The binder covers a mixed surface on the bacterial putative PTS IIA-like nitrogen-regulatory protein PtsN. Loops rich in nonpolar side chains lie beside a helix face and the edge of a sheet, with charged residues scattered around them.

Target sequence: MKVSEILQPDKIIPSLKGRSKTAVINELVDLFKDDERVKDLEGVRESVHEREKIMSTGVGKGFAIPHAKSNGVNDIIAAFGKLDEPIDFQALDGQPVNLVFLLVGKENLVGPHIKLLSRISRMMNNEEFRENLSKARTAEEIYNLFVEEEKQYFEIN

Starting binder, a two-helix minibinder of 65 residues: SKQDRILIRLLEVTAESFRRVIRALRRYAEQGSEETLRELQSEISDFLFYAIFFMLELEDYARNQ

The binder's first helix runs past target residues I54, M55, L92 and D93. Its second reaches the target's R51, the loop from M55 to I65, H67, and the helix from V110 to N125. All structures and binding effects here come from computation, with no measurement behind them. Mutations are always in the binder.

## Step 1: positions 9 and 41

R9→W/Q41→L comes out behind the starting design in the prediction. W9 rests on target L92 and L41 on target V110, just as the old residues do, so the greasier side chains find no new partners. The salt bridge from binder D60 to target K61 disappears, though these contacts do not reveal why.

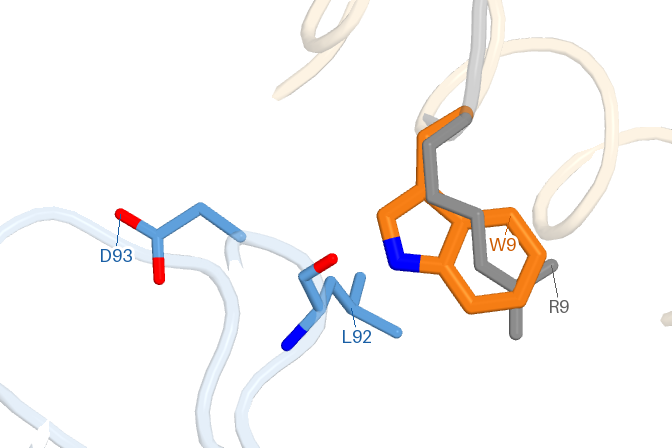
R9→W near target L92 and D93, with the old side chain gray, the new one orange and target residues blue. Dashes in these pictures mark polar contacts in a single prediction; the text counts only contacts that most of the models share.

## Step 2: positions 41 and 52

With Q41→V/I52→S, the prediction is essentially unchanged, and the starting design remains the current lead. V41 keeps the contact with target V110, while the small, polar S52 lets go of target S118. Binder D60 again loses its salt bridge, which suggests that this loss alone does not explain step 1.

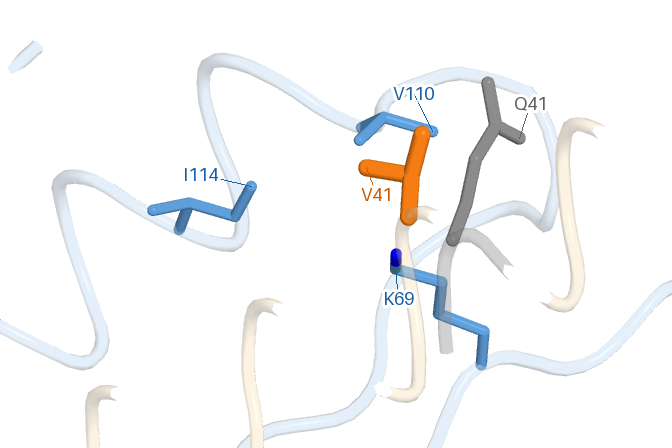
Q41→V with target K69, V110 and I114.

## Step 3: positions 16 and 49

The prediction puts E16→Y/F49→L behind the current lead. Y16 lies against target M55 as the glutamate does. The larger change is at 49, where phenylalanine fills a pocket formed by target T57, V59, I65, H67 and L117, and leucine reaches only I65. Losing the broad ring is the likelier cause.

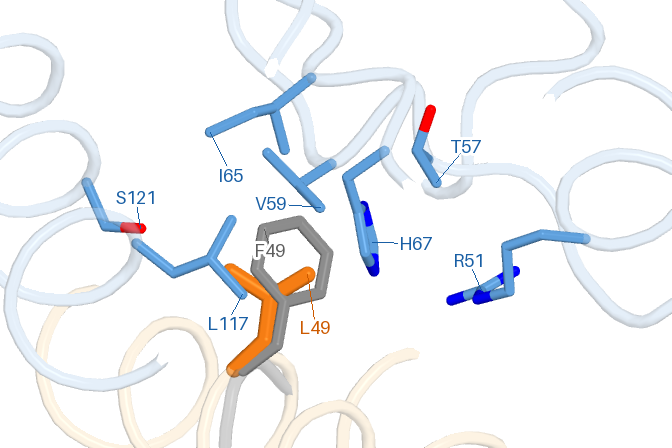
F49→L among target T57, V59, I65, H67 and L117.

## Step 4: positions 50 and 56

Y50→E/L56→F falls far behind in the prediction. The variant has no reliable placement on the target, so its contacts cannot be read. In the current lead, Y50 hydrogen-bonds to target R51 and the backbone of M55 and S56 while lying against M55, V59 and L92. Glutamate would plausibly bring a poorly solvated charge into that site. Binder L56, against target R122 and N125, changes too and may share responsibility.

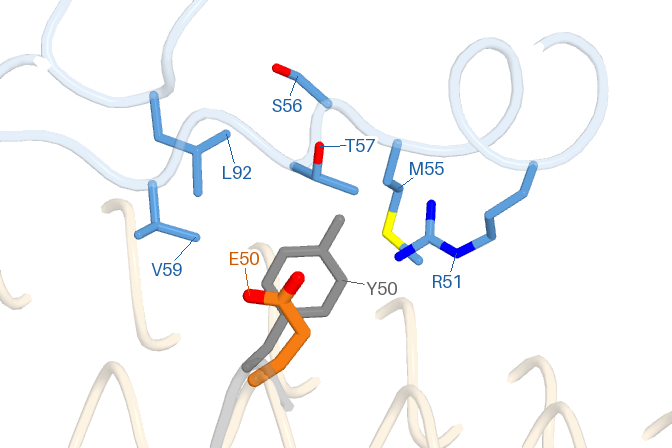
Y50→E, with the variant overlaid on the earlier design's pose, near target R51, M55, S56, V59 and L92.

## Step 5: positions 10 and 57

L10→H/E57→R comes out ahead in the prediction and becomes the current lead. H10 settles against target V59 and L92, which leucine only grazes. R57 gives up the glutamate's salt bridge with target K61, but lies along that lysine and hydrogen-bonds to the V59 backbone and to N125. Arginine's reach and hydrogen-bond donors seem to suit this loop. Binder F53 also gains target I65, and the benefit cannot be divided between the two mutations.

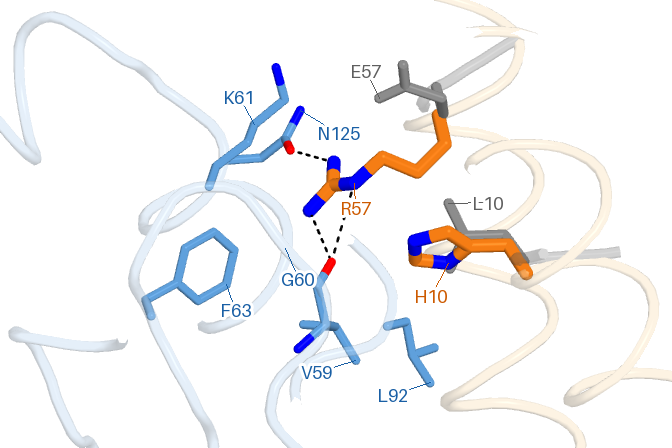
E57→R and L10→H with target V59, K61, L92 and N125.

## Step 6: positions 10 and 56

H10→D/L56→F lands behind the current lead in the prediction. The short, charged D10 leaves target V59 and hardly reaches L92, a poor match for those nonpolar neighbours. F56 adds target R122 to its contact with N125, but binder R57 loses its hold on target K61 and N125. Either mutation could be responsible.

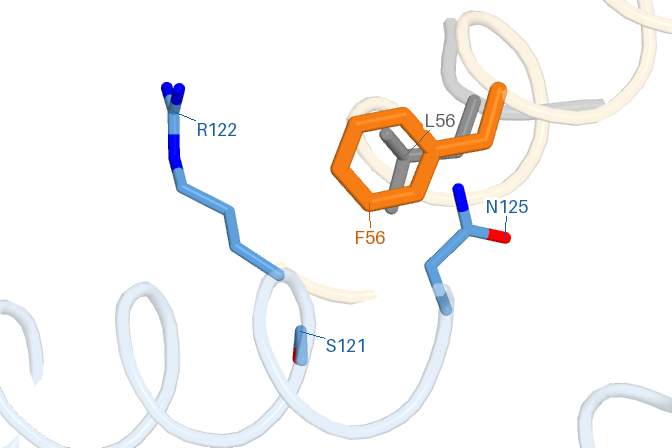
L56→F beside target S121, R122 and N125.

## Step 7: positions 53 and 56

F53→W/L56→E also comes out behind in the prediction. W53 keeps target V59, F63 and S121, trades I65 for M124 and N125, and hydrogen-bonds to S121. E56 still touches target N125. The indole may sit less deeply, or the new charge may be costly, but the contacts do not settle it.

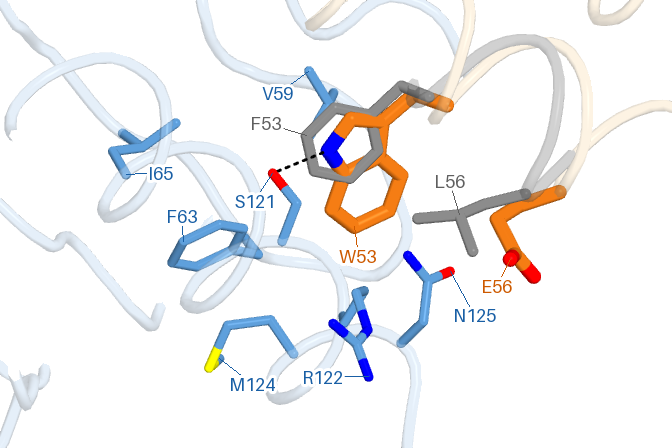
F53→W and L56→E with target V59, F63, I65, S121, M124 and N125.

## Step 8: positions 13 and 49

In the prediction, V13→T/F49→I trails far behind the current lead. I49 retains target H67 and L117 but loses T57, V59 and I65. On the first helix, T13 keeps target L92 but loses M55, and binder H10 slips off target V59. As in step 3, an aliphatic side chain covers only part of the pocket that phenylalanine spans.

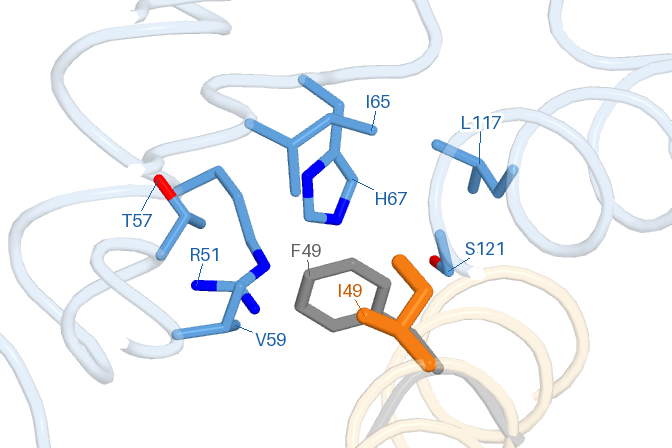
F49→I among target T57, V59, I65, H67 and L117.

## Step 9: positions 45 and 57

S45→L/R57→Y finishes behind in the prediction. L45 extends the serine's contact with target I114 to K69, H113 and L117, whereas Y57 holds nothing consistently. Binder H10 swaps packing on target V59 for a backbone hydrogen bond, and binder V13 and S17 leave target M55. Losing the arginine's contacts and loosening the first helix may outweigh any gain at 45.

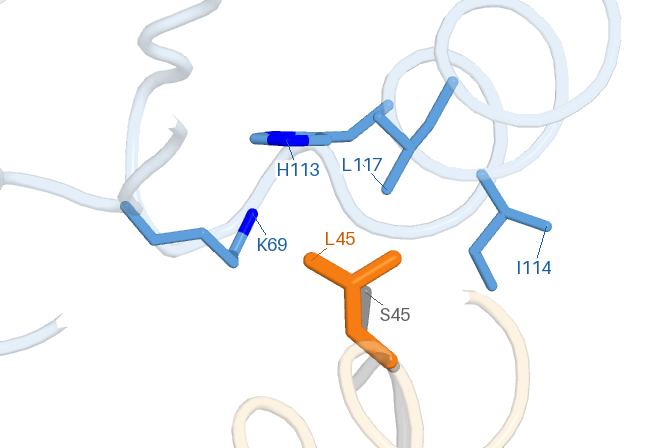
S45→L with target K69, H113, I114 and L117.

## Step 10: positions 45 and 53

The prediction leaves S45→Y/F53→L far behind. Y45 touches target V110 and I114, while L53 keeps only V59, giving up F63, I65 and S121. Binder L56 picks up target S121, but binder H10, Q41 and F49 lose target V59, V110 and T57 respectively. Such scattered losses suggest that the binder sits differently, perhaps pushed by the bulky tyrosine.

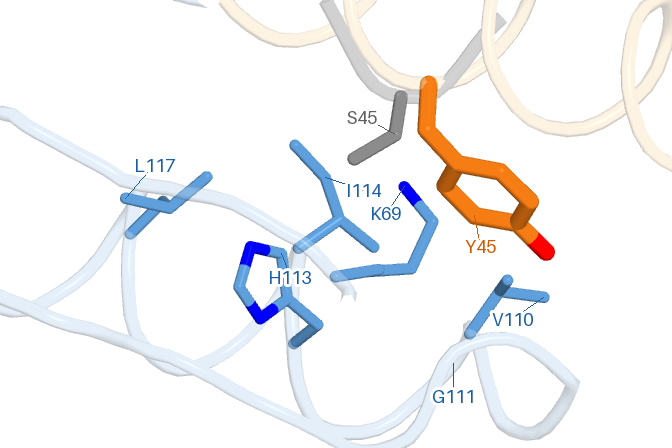
S45→Y near target V110, H113, I114 and L117.

## Step 11: positions 53 and 60

F53→L/D60→R comes out behind the current lead in the prediction. L53 holds target V59 and S121 but misses F63 and I65. R60 replaces a salt bridge to target K61 with a nearby positive charge, which should be repulsive. Binder H10, Y50 and R57 also lose packing against target V59, L92 and K61 respectively. Both mutations plausibly contribute.

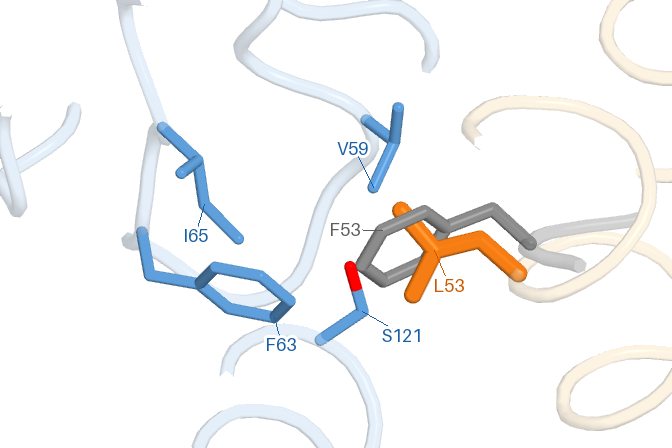
F53→L with target V59, F63, I65 and S121.

## Step 12: positions 38 and 45

R38→S/S45→I moves ahead in the prediction, and the current lead now carries both mutations along with H10 and R57. R38, by this stage resting on target N108, gives way to a serine that hydrogen-bonds to target K69 and E107. I45 adds target H113 to I114, while binder F53 loses target I65. A small polar group between charges and a compact hydrophobe against the helix both make chemical sense, but neither is tested alone.

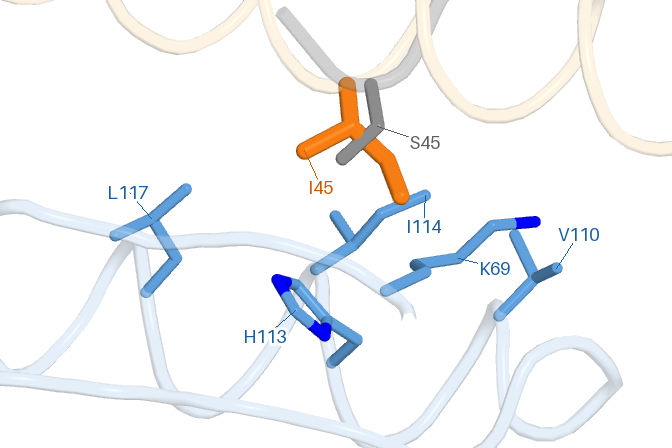
S45→I with target K69, V110, H113, I114 and L117.

## Step 13: positions 2 and 17

K2→F/S17→A draws level with the current lead in the prediction and is not kept. K2 has no lasting partner, and F2 only brushes target D93. A17 makes less contact with target M55 than the serine does. Both positions appear peripheral.

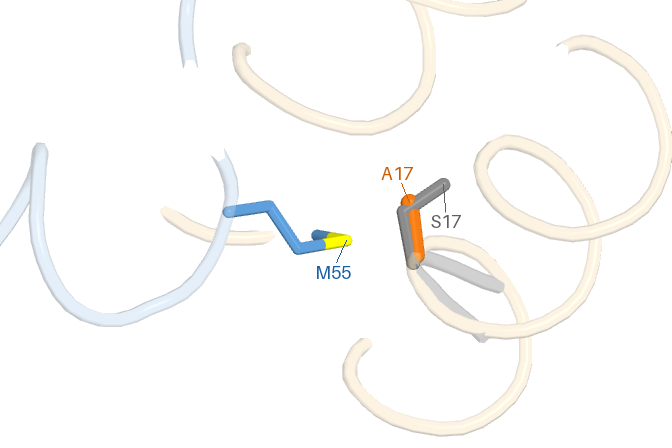
S17→A beside target M55.

## Step 14: positions 48 and 50

L48→V/Y50→L drops far behind in the prediction. The shorter V48 hardly reaches target I114. L50 touches only target M55, losing V59, L92 and all of the tyrosine's hydrogen bonds. Binder H10 and E16 also lose packing, while I45 and F53 gain some. Hydrophobicity alone seems insufficient at 50, although the change at 48 may add to the cost.

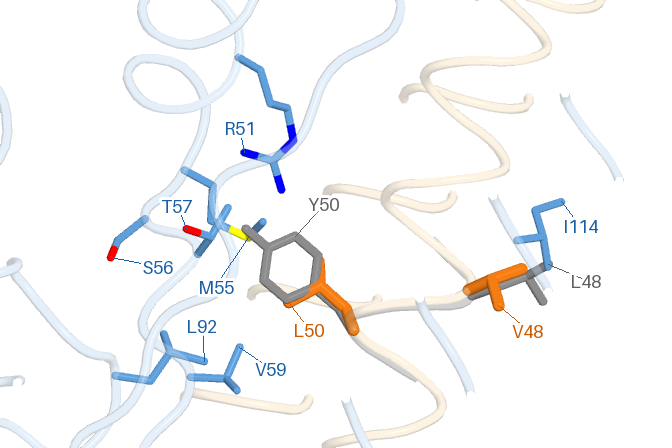
Y50→L and L48→V with target R51, M55, S56, V59, L92 and I114.

## Step 15: positions 6 and 53

For I6→V/F53→N the prediction is about even, so the current lead stays. V6 preserves the contact with target D93. N53 loses target F63 but keeps V59 and hydrogen-bonds to S121, while binder I45 and L56 pick up target V110 and S121 respectively. These gains may offset the missing ring. Position 53 evidently need not be aromatic, so lost bulk alone is a doubtful explanation for the leucine variants.

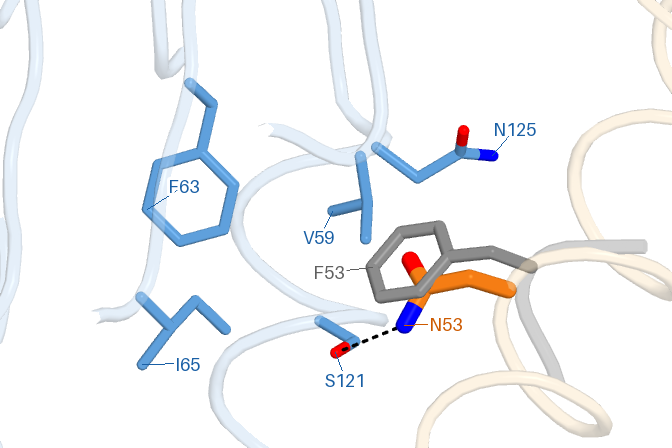
F53→N with target V59, F63, S121 and N125.

## Step 16: positions 38 and 50

S38→Q/Y50→G comes out far behind in the prediction. Q38 touches target E107 but lacks the serine's hydrogen bonds. G50 makes no lasting contact, and binder E16 leaves target M55. Glycine empties the tyrosine's site and tends to destabilize helices. Every replacement of Y50 tried so far accompanies a large setback, which points to the tyrosine even though each has a partner mutation.

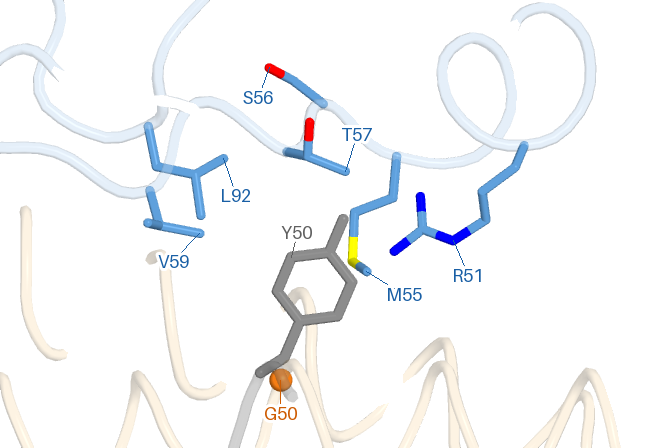
Y50→G near target R51, M55, S56, V59 and L92.

## Step 17: positions 6 and 22

I6→V/I22→Q makes no real difference in the prediction and is set aside. V6 again rests on target D93, and position 22 has no regular target partner with either side chain. The interface appears indifferent to trimming position 6 by a methyl group.

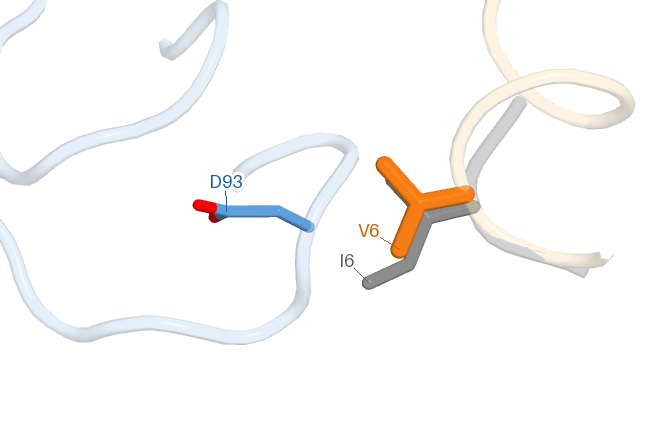
I6→V beside target D93.

## Step 18: positions 16 and 30

The prediction has E16→I/E30→R roughly tied with the current lead, which is retained. I16 lies against target M55 as the glutamate does, so that contact apparently needs no charge. Position 30 stays clear of the target with either charge.

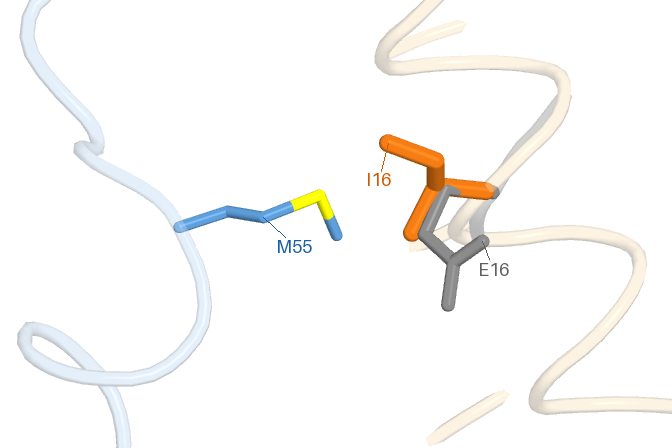
E16→I beside target M55.

## The resulting design

The best design is the one from step 12, carrying L10→H/R38→S/S45→I/E57→R. It comes out ahead of the start in the prediction, with a confidently modelled interface.

Final sequence: SKQDRILIRHLEVTAESFRRVIRALRRYAEQGSEETLSELQSEIIDFLFYAIFFMLRLEDYARNQ

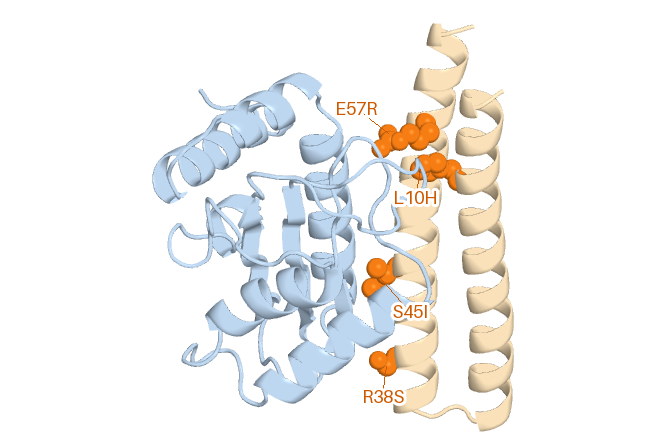
The whole final complex, with the target pale blue, the binder pale orange and side chains that differ from the start as orange spheres.

## What PtsN wants from a binder

The predictions favor an aromatic pair on the binder's second helix. F49 spans the pocket of target T57, V59, I65, H67 and L117. Y50 combines packing on target M55, V59 and L92 with hydrogen bonds to R51 and the loop backbone. Nearby, binder D46 pairs with target R51 and H67 in the model, though it is never varied.

Around this core, the favored residues arrive in pairs. Histidine at 10, against target V59 and L92, comes with arginine at 57, donating hydrogen bonds to the V59 backbone and N125. Serine at 38, between target K69 and E107, comes with isoleucine at 45, against H113 and I114. Position 53 accepts phenylalanine or an asparagine that bonds to target S121. Positions 2, 6, 16, 17, 22, 30, 41 and 52 tolerate at least one substitution.

The predictions argue most strongly against replacing Y50 or making position 49 aliphatic. With less certainty, since the mutations are paired, they disfavor aspartate at 10, tyrosine at 45 or 57, leucine or tryptophan at 53, and a positive charge at 60 facing target K61.